# How a small helical binder grips a tetratricopeptide repeat protein

## The surface and the starting design

The surface covered here belongs to a tetratricopeptide repeat protein from an Acidobacteriota bacterium. Such repeats are pairs of helices that stack side by side, and they often serve as docking sites for other proteins. The binder is a minibinder of 70 residues. Structures and effects alike were worked out by computation, from scores of the modelled interface, and nothing was measured at the bench.

Target sequence: MSSRIETLRSFLEASPDDCFVRYGLAQEHVKAGADEAAIEEFQRILAIDPTYQAAYYHAGRAHQRLGQNSAAGDVFERGIEMSVTNGDPHARSELEAALAELPSSN

Starting binder sequence: QEELEEAILRILRLLRRYRRGGGDPRIFRAILREVRRLFPGDPELAEEIIEIFEDIIEAERPWWPPPEEQ

This is the structural model for those sequences.
Amino acid sequence: MSSRIETLRSFLEASPDDCFVRYGLAQEHVKAGADEAAIEEFQRILAIDPTYQAAYYHAGRAHQRLGQNSAAGDVFERGIEMSVTNGDPHARSELEAALAELPSSN
Amino acid sequence: QEELEEAILRILRLLRRYRRGGGDPRIFRAILREVRRLFPGDPELAEEIIEIFEDIIEAERPWWPPPEEQ
Repeated sequence: MSSRIETLRSFLEASPDDCFVRYGLAQEHVKAGADEAAIEEFQRILAIDPTYQAAYYHAGRAHQRLGQNSAAGDVFERGIEMSVTNGDPHARSELEAALAELPSSN
Repeated sequence: QEELEEAILRILRLLRRYRRGGGDPRIFRAILREVRRLFPGDPELAEEIIEIFEDIIEAERPWWPPPEEQ
């Protein structure tokens, strides 16, 4: 069972800053219900590559599943800003929809 | 050890080109060859790695940059 995570970690040993493999590791954590671990990996991706639009979306959804709506909103908003800067209307649309789903009051 | 790390780095560079090229199947075939070459005595492991990469690509692809030249 841990063979997928172990495989991804071994690739990261050779290339710690590879965002493709780290994205895969984060998604394995999401599948396992380990949202805190997933968020840590998405945060590392965004520190390496702030244009990685999928990481904003999935980190925000993980925060939302943990009931952390303020953190979810913050990361969705950062992703929207990045999508406008980069001219990425698909990412902008997805992130705006996700932000709109959050409760408007606490 | 060093040879394994160099092979992994080569595979990861091909994956980056594949993604930036919008999914060029010629690059993906090169990735397949490199993964299989890395584990010639363990073809099941090579296929597991390929499946992992395909799953990541499928999850990531909706977020690939718009076609203005990506």

The target offered a mostly greasy strip running through Leu8, Phe11, Ala14 and Phe20. Around it lay charged and polar groups: Arg4, Asp18, Tyr23 and Tyr52. Farther along, Gln53, Ala54, Tyr57, Ala91 and Glu94 formed a second patch.

The binder met this surface with its helices 1 and 3. From helix 1, Ile8, Leu12 and Leu15 covered the target's phenylalanines, while Arg16 paired with the target's Asp18. From helix 3, Ile49, Ile52, Phe53, Ile56 and Ile57 covered the strip from the other side, Asp55 paired with Arg4, and Glu60 bonded to Tyr52. Near the end of helix 3, Trp63 filled the second patch. Each mutant below was built on the running best, which at first was this design.

## Helix 3 beside Arg4 and Tyr52

The mutant D55Y + E60M + P66N changed two contact residues on helix 3 and a loop residue. It is worth a look, because it is predicted to impair binding to the target by a large margin; the running best stayed. Asp55 had held a salt bridge with the target's Arg4, whereas Tyr55 lay against Gln27 and Lys31. Met60 still touched Tyr23 and Tyr52 but lost the hydrogen bond to Tyr52. Residue 66 had no steady contact before or after. Losing two polar links probably hurt, though the edits' shares can't be separated.

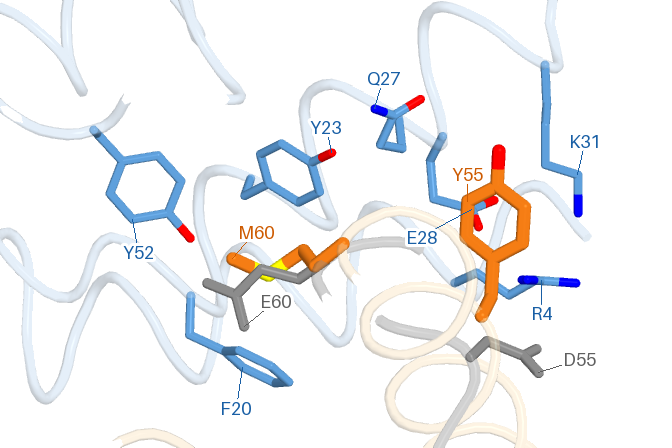
Close-up of D55Y and E60M near the target's Arg4, Gln27, Lys31 and Tyr52, with the old side chains gray, the new ones orange and the target's residues blue. These views use one predicted model apiece and draw its polar contacts as dashes; the text counts only contacts that most of the models share.

The mutant R19K + F53D + E60M may render the binder, relative to the running best, much less potent at binding the target, according to the model, and it was dropped. In the running best, Arg19 on helix 1 lay against the target's Phe20, Phe53 on helix 3 covered Phe11, and Glu60 bonded to Tyr52. The mutant's placement on the target was too uncertain to read new contacts from. A likely factor is Asp53, which would set a negative charge where a greasy ring had met another.

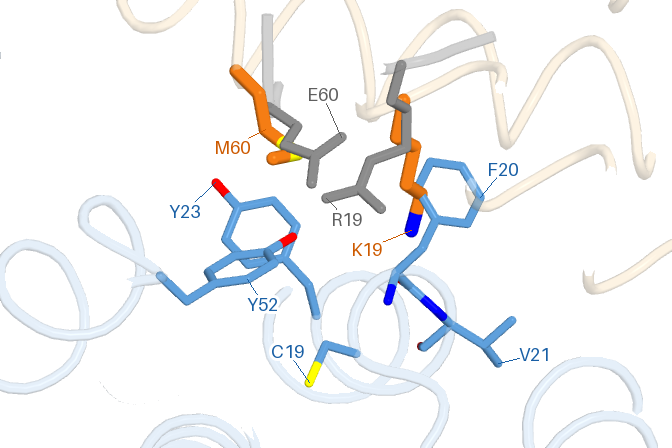
Close-up of R19K and E60M near the target's Phe20, Tyr23 and Tyr52, with the mutant laid onto the earlier design's pose.

## Helix 1 along Phe11 and Asp18

Next came I8A + R16K + I57Y, two edits on helix 1 and one on helix 3. As a result, affinity toward the target is predicted to be neither gained nor lost, and the running best was kept. Ala8 held on to the target's Phe11 but let go of Ala14. Lys16 made only weak contact with Asp18, in place of arginine's salt bridge, and Tyr57 touched Phe20 lightly. Neighboring Leu9, Ile11 and Leu12 picked up contacts with Ala14, Phe11 and Ser15, which may have made up for the losses.

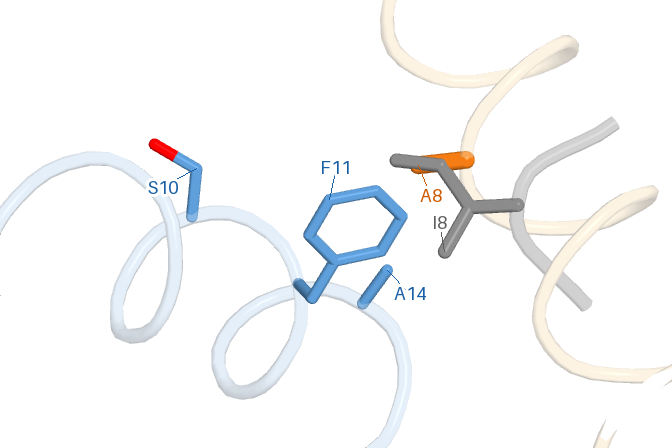
Close-up of I8A near the target's Ser10, Phe11 and Ala14.

The mutant E5Q + L12Q + E60D is worth a look, because it is predicted to impair binding to the target; it wasn't carried forward. Leu12, in the middle of helix 1, had covered the target's Phe11 and Asp18. Gln12 bonded to Ser15 and kept Asp18 but gave up Phe11. Asp60 still lay against Tyr23 and Tyr52, without the hydrogen bond to Tyr52. Residue 5 touched Ala14 only lightly either way. A polar amide is probably a poor replacement for leucine beside a phenylalanine, though the loss at residue 60 may also count.

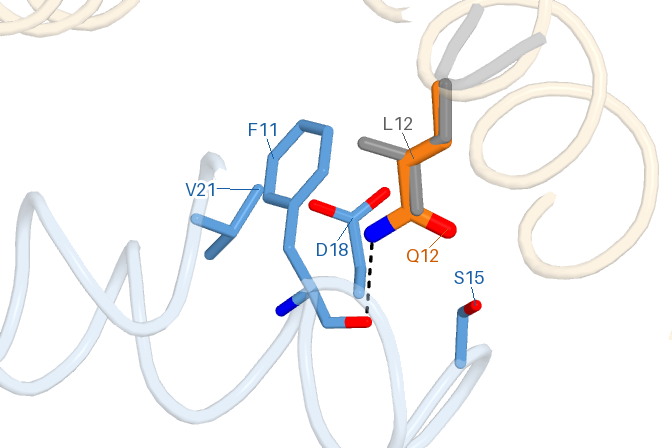
Close-up of L12Q near the target's Phe11, Ser15 and Asp18.

## Both helices over the greasy strip

The mutant L15V + I49L + E60A may render the binder, relative to the running best, less potent at binding the target, by the model's estimate. The running best stood. Val15 on helix 1 still reached the target's Phe20. On helix 3, Leu49 kept Phe11 but lost Thr7, and Ala60 kept Tyr23 but lost all contact with Tyr52. Alanine has no polar group in its side chain to replace glutamate's hydrogen bond, a plausible part of the cost.

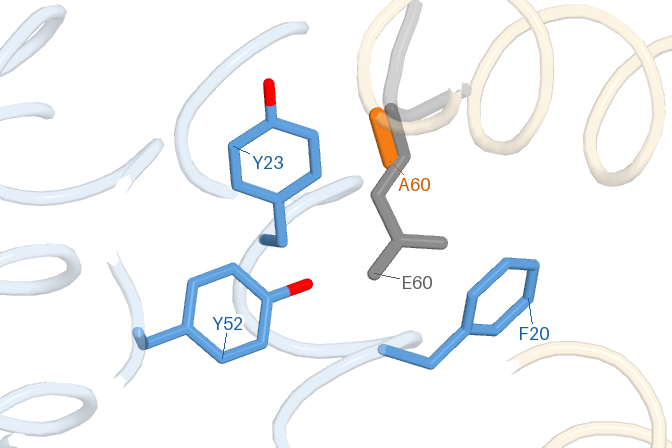
Close-up of E60A near the target's Phe20, Tyr23 and Tyr52.

As a result of R19M + I49Y + I52E, affinity toward the target is predicted to be lost, so the edits were set aside. Met19 still covered the target's Phe20, and Tyr49 still covered Thr7 and Phe11. Ile52, on helix 3, had nestled against Arg4, Thr7 and Leu8. Glu52 gained a salt bridge with Arg4 but dropped Thr7 and came near Glu28, which is also negative. That repulsion, along with a charge in a greasy spot, may have outweighed the new salt bridge.

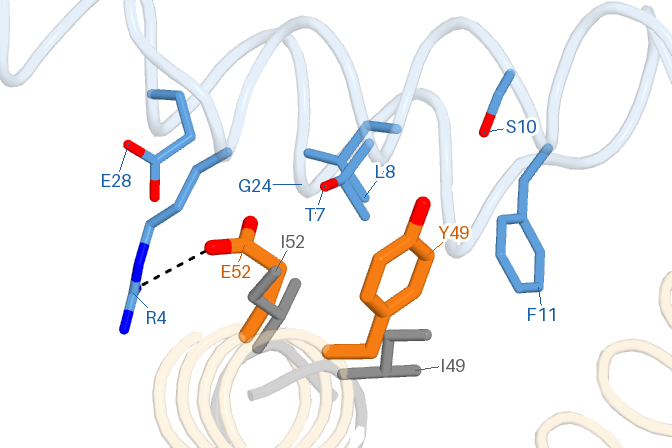
Close-up of I49Y and I52E near the target's Arg4, Thr7, Leu8, Phe11 and Glu28.

The single edit I8R, near the start of helix 1, is worth a look, because it is not predicted to move binding to the target; the running best stayed in place. Ile8 had lain against the target's Phe11 and Ala14, and Arg8 kept only Phe11. Meanwhile, the binder's Leu9 reached Ala14 and its Ile11 reached Phe11. Arginine's long carbon chain can still cover a greasy ring, which may be why the swap cost so little.

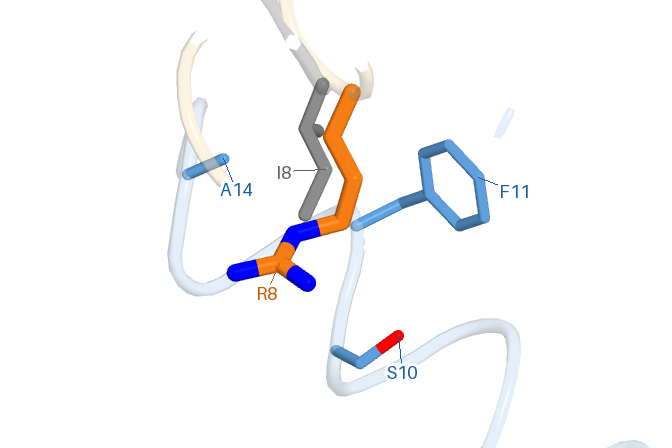
Close-up of I8R near the target's Ser10, Phe11 and Ala14.

## Around Phe20 and Tyr23

The mutant L15Q + I57M + A59S may render the binder, relative to the running best, about equally potent at binding the target, the model suggests, and it was not adopted. Gln15 and Met57 both stayed against the target's Phe20. Ala59, on helix 3, had offered only a backbone hydrogen bond to Tyr23; Ser59 bonded to Tyr23 and Gln27. With three edits at once, a gain at one position could hide a loss at another.

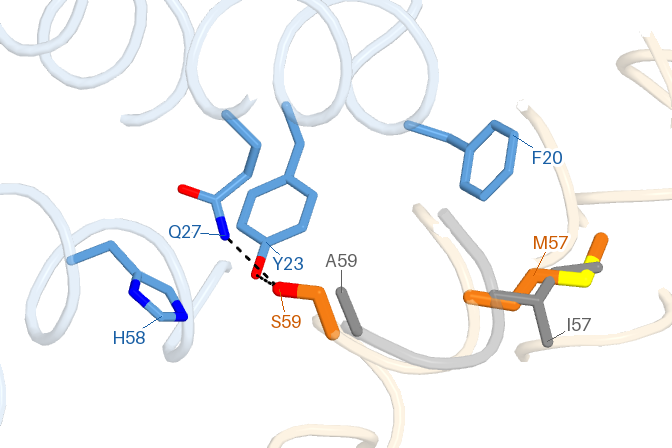
Close-up of I57M and A59S near the target's Phe20, Tyr23 and Gln27.

As a result of L15F alone, affinity toward the target is predicted to be lost, and the running best remained. Phe15 touched the target's Phe20 just as Leu15 had. Elsewhere, though, the binder's Leu9 let go of Ser15 and its Glu60 no longer lay against Tyr52. The larger ring may have nudged the helices slightly out of place.

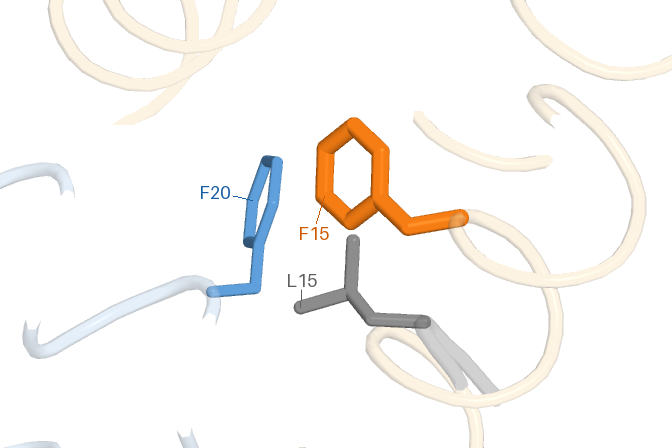
Close-up of L15F near the target's Phe20.

The edit A59S, tested by itself, is worth a look, because it is predicted to improve binding to the target. It became the running best. The backbone hydrogen bond to the target's Tyr23 remained, and Ser59 added bonds to Tyr23 and Gln27. Here the effect belongs to one edit: a small hydroxyl group probably suits this polar spot better than alanine's bare methyl.

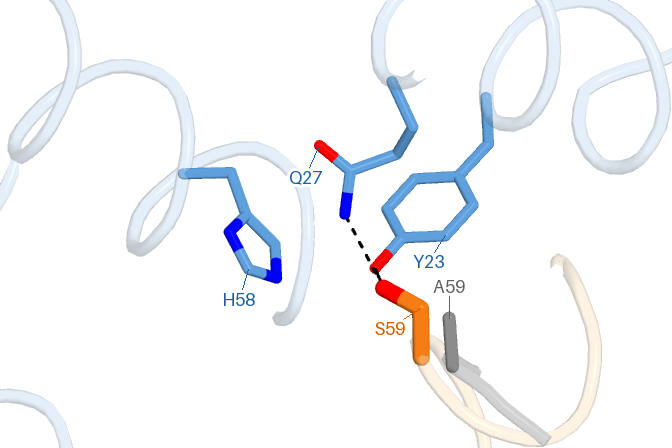
Close-up of A59S near the target's Tyr23 and Gln27.

## The patch under Trp63

The mutant E48W + P62I + W63F may render the binder, relative to the running best, less potent at binding the target, on the model's reckoning, and was left behind. All three residues sit on helix 3. Trp48 traded a hydrogen bond to the target's Ser3 for contact with Ser3, Arg4 and Thr7. Ile62 lost its backbone hydrogen bond to His90. Phe63 still covered most of the second patch but no longer reached Leu95. The smaller ring may fill the patch less well, but the other edits could matter as much.

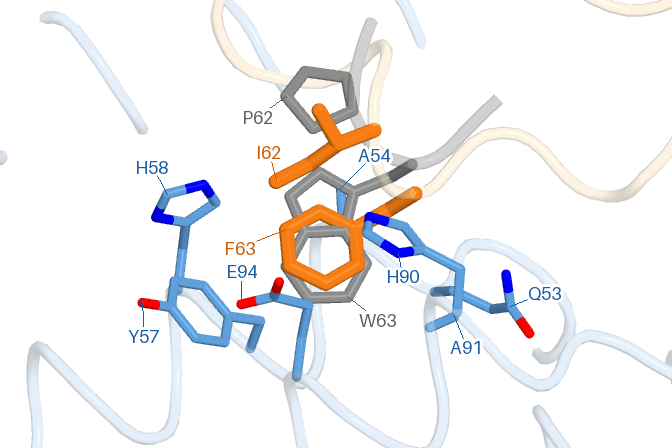
Close-up of P62I and W63F near the target's Gln53, Tyr57, His90, Ala91 and Glu94.

As a result of W63L, a single edit, affinity toward the target is predicted to be lost by a wide margin, and the running best held. Leu63 still touched the target's Gln53, Ala54, Tyr57, Ala91 and Glu94, but not Leu95, and neighboring Pro62 lost its backbone hydrogen bond to His90. Leucine is smaller than tryptophan and has no aromatic ring to set beside Tyr57, which may explain the drop.

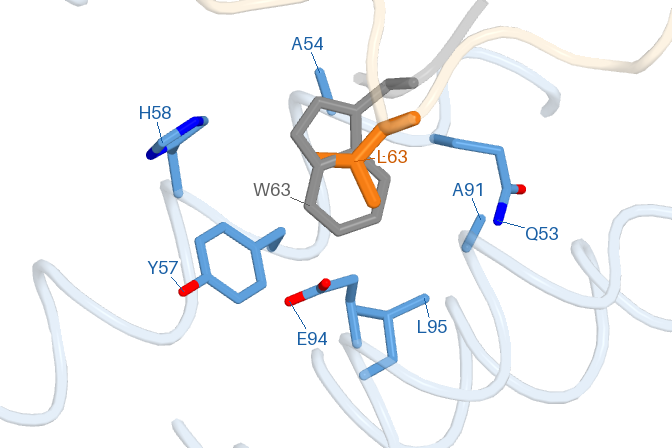
Close-up of W63L near the target's Gln53, Ala54, Tyr57, Ala91, Glu94 and Leu95.

## Where helices 1 and 3 begin

The edit I8R was tried again, now with Ser59 in place. It is worth a look, because once more it is not predicted to move binding to the target, and it was not carried forward. Arg8 left the target's Ala14, kept Phe11 and reached Ser10. The binder's Ile11 gained contact with Phe11, while its Phe53 lost Phe20. These small exchanges may simply have balanced out.

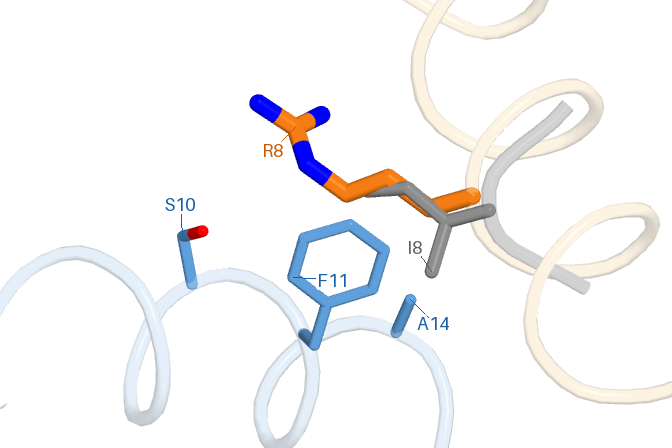
Close-up of I8R near the target's Ser10, Phe11 and Ala14, in the design carrying Ser59.

The mutant E5R + I8R + E48L may render the binder, relative to the running best, more potent at binding the target, the model predicts, and it became the new running best. Arg5 stayed against the target's Ala14, and Arg8 touched Ser10, Phe11 and Ala14. Leu48, near the start of helix 3, lay against Ser3 but gave up glutamate's hydrogen bond to it. Since I8R alone had made no difference in this same background, the gain probably depends on E5R, E48L or the combination.

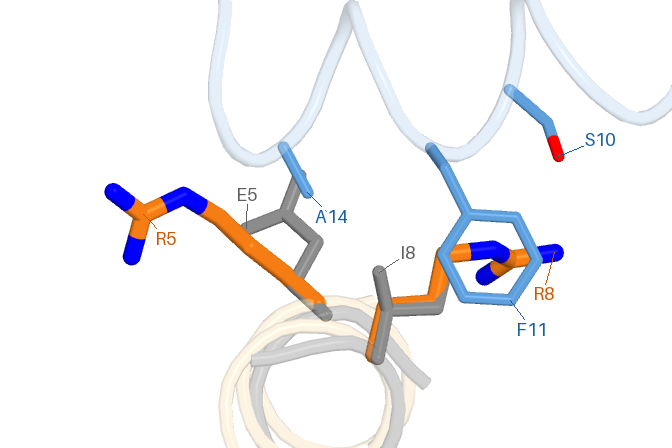
Close-up of E5R and I8R near the target's Ser10, Phe11 and Ala14.

## Beyond the contact face

Then came G21S + L38G + W64R, at the end of helix 1, on helix 2 and in the loop after helix 3. As a result, affinity toward the target is predicted to be gained, and the three edits were carried forward. None of these residues had a steady contact with the target before or after. A few contacts made by the binder's Arg5, Leu9 and Glu60 even disappeared, so the contacts don't explain the gain.

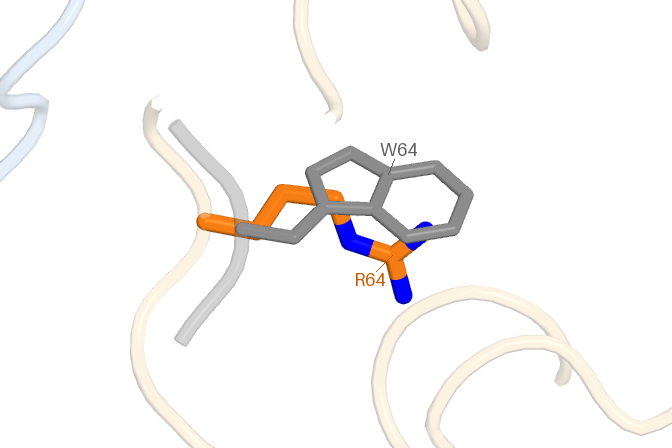
Close-up of W64R, with no target residue close enough to be drawn.

## Both ends of helix 3

The mutant F53L + P62H + W63S is worth a look, because it is not predicted to move binding to the target; the running best stayed. Leu53 only grazed the target's Phe20 and lost Phe11, and His62 lost the backbone hydrogen bond to His90. Ser63 kept Tyr57 and bonded to Glu94 but gave up the rest of the patch. With so much contact gone, a loss would have seemed likely, and the contacts don't show what made up for it.

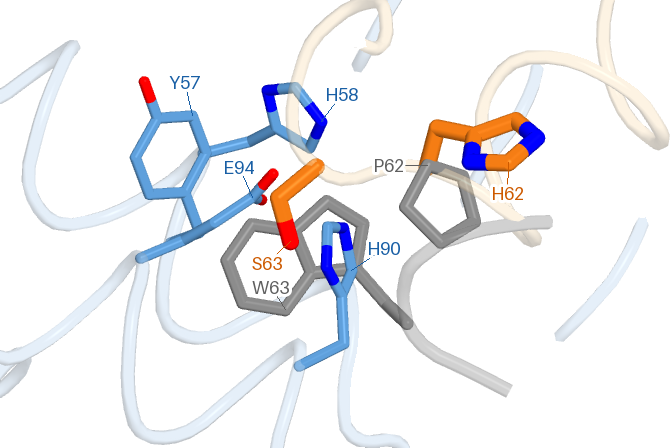
Close-up of P62H and W63S near the target's Tyr57, His90 and Glu94, with the old binder laid onto the new pose.

The single edit L48F may render the binder, relative to the running best, less potent at binding the target, if the model is right, so Leu48 was kept. Phe48 still touched the target's Ser3 and added Arg4, and the binder's Arg5 regained Ala14. More contact did not mean a better prediction here; the bulkier ring may simply fit less comfortably.

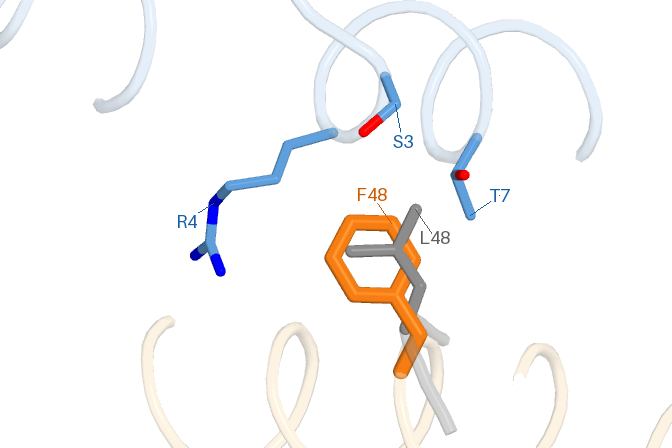
Close-up of L48F near the target's Ser3, Arg4 and Thr7.

As a result of D55P + I56T + E60K, affinity toward the target is predicted to be lost, and heavily; the running best was unchanged. Asp55 had paired with the target's Arg4, Ile56 had covered Phe20, Tyr23 and Gly24, and Glu60 had bonded to Tyr52. The mutant's placement was too uncertain to say what replaced these contacts. Proline tends to disrupt helices, so Pro55 may have contributed, but the edits were never separated.

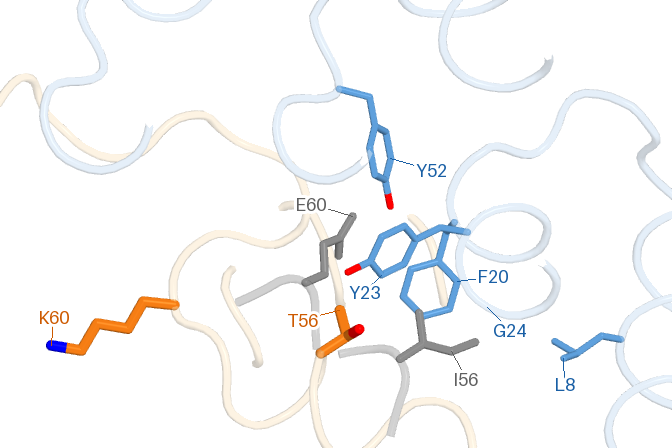
Close-up of I56T and E60K near the target's Phe20, Tyr23, Gly24 and Tyr52, with the mutant laid onto the earlier design's pose.

## What this surface asks of a binder

The best design overall is the one that gained G21S + L38G + W64R, on top of A59S and E5R + I8R + E48L. It is predicted to bind far better than the starting design.

Final binder sequence: QEELREARLRILRLLRRYRRSGGDPRIFRAILREVRRGFPGDPELAELIIEIFEDIIESERPWRPPPEEQ

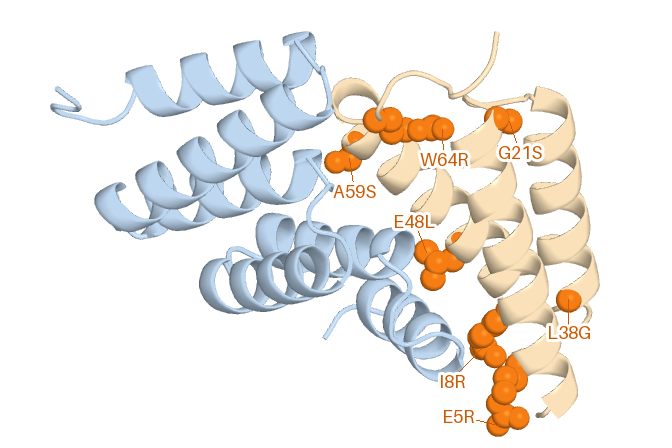
The whole final complex, with the target pale blue, the binder pale orange and the side chains that differ from the start shown as orange spheres.

The predictions favor a greasy core facing the target's Phe11 and Phe20. In the final design it comes from Leu12, Leu15, Ile49, Phe53, Ile56 and Ile57, with Ile52 beside Leu8. Position 15 needs a side chain of moderate size, since phenylalanine alone did worse. Polar or charged replacements at 12, 52 and 53 appeared only in mutants predicted to be worse, always with other edits.

At the rim, polar groups matter. Serine at 59 is the clearest gain, bonding to the target's Tyr23 and Gln27. Asp55 facing Arg4 and Glu60 facing Tyr52 are worth keeping: every mutant that changed either was predicted to be worse, though none tested them alone. Arg16 pairs with Asp18, but lysine there was tolerated in a mixed mutant.

Position 63 calls for caution. Leucine alone was sharply worse, which favors tryptophan over the patch around Tyr57, yet serine passed without loss alongside two other edits. Position 8 accepts isoleucine or arginine. At 48, leucine is favored over phenylalanine, and more contact there was no advantage. Finally, residues that never touch the target deserve attention too, since changing three of them together was predicted to help.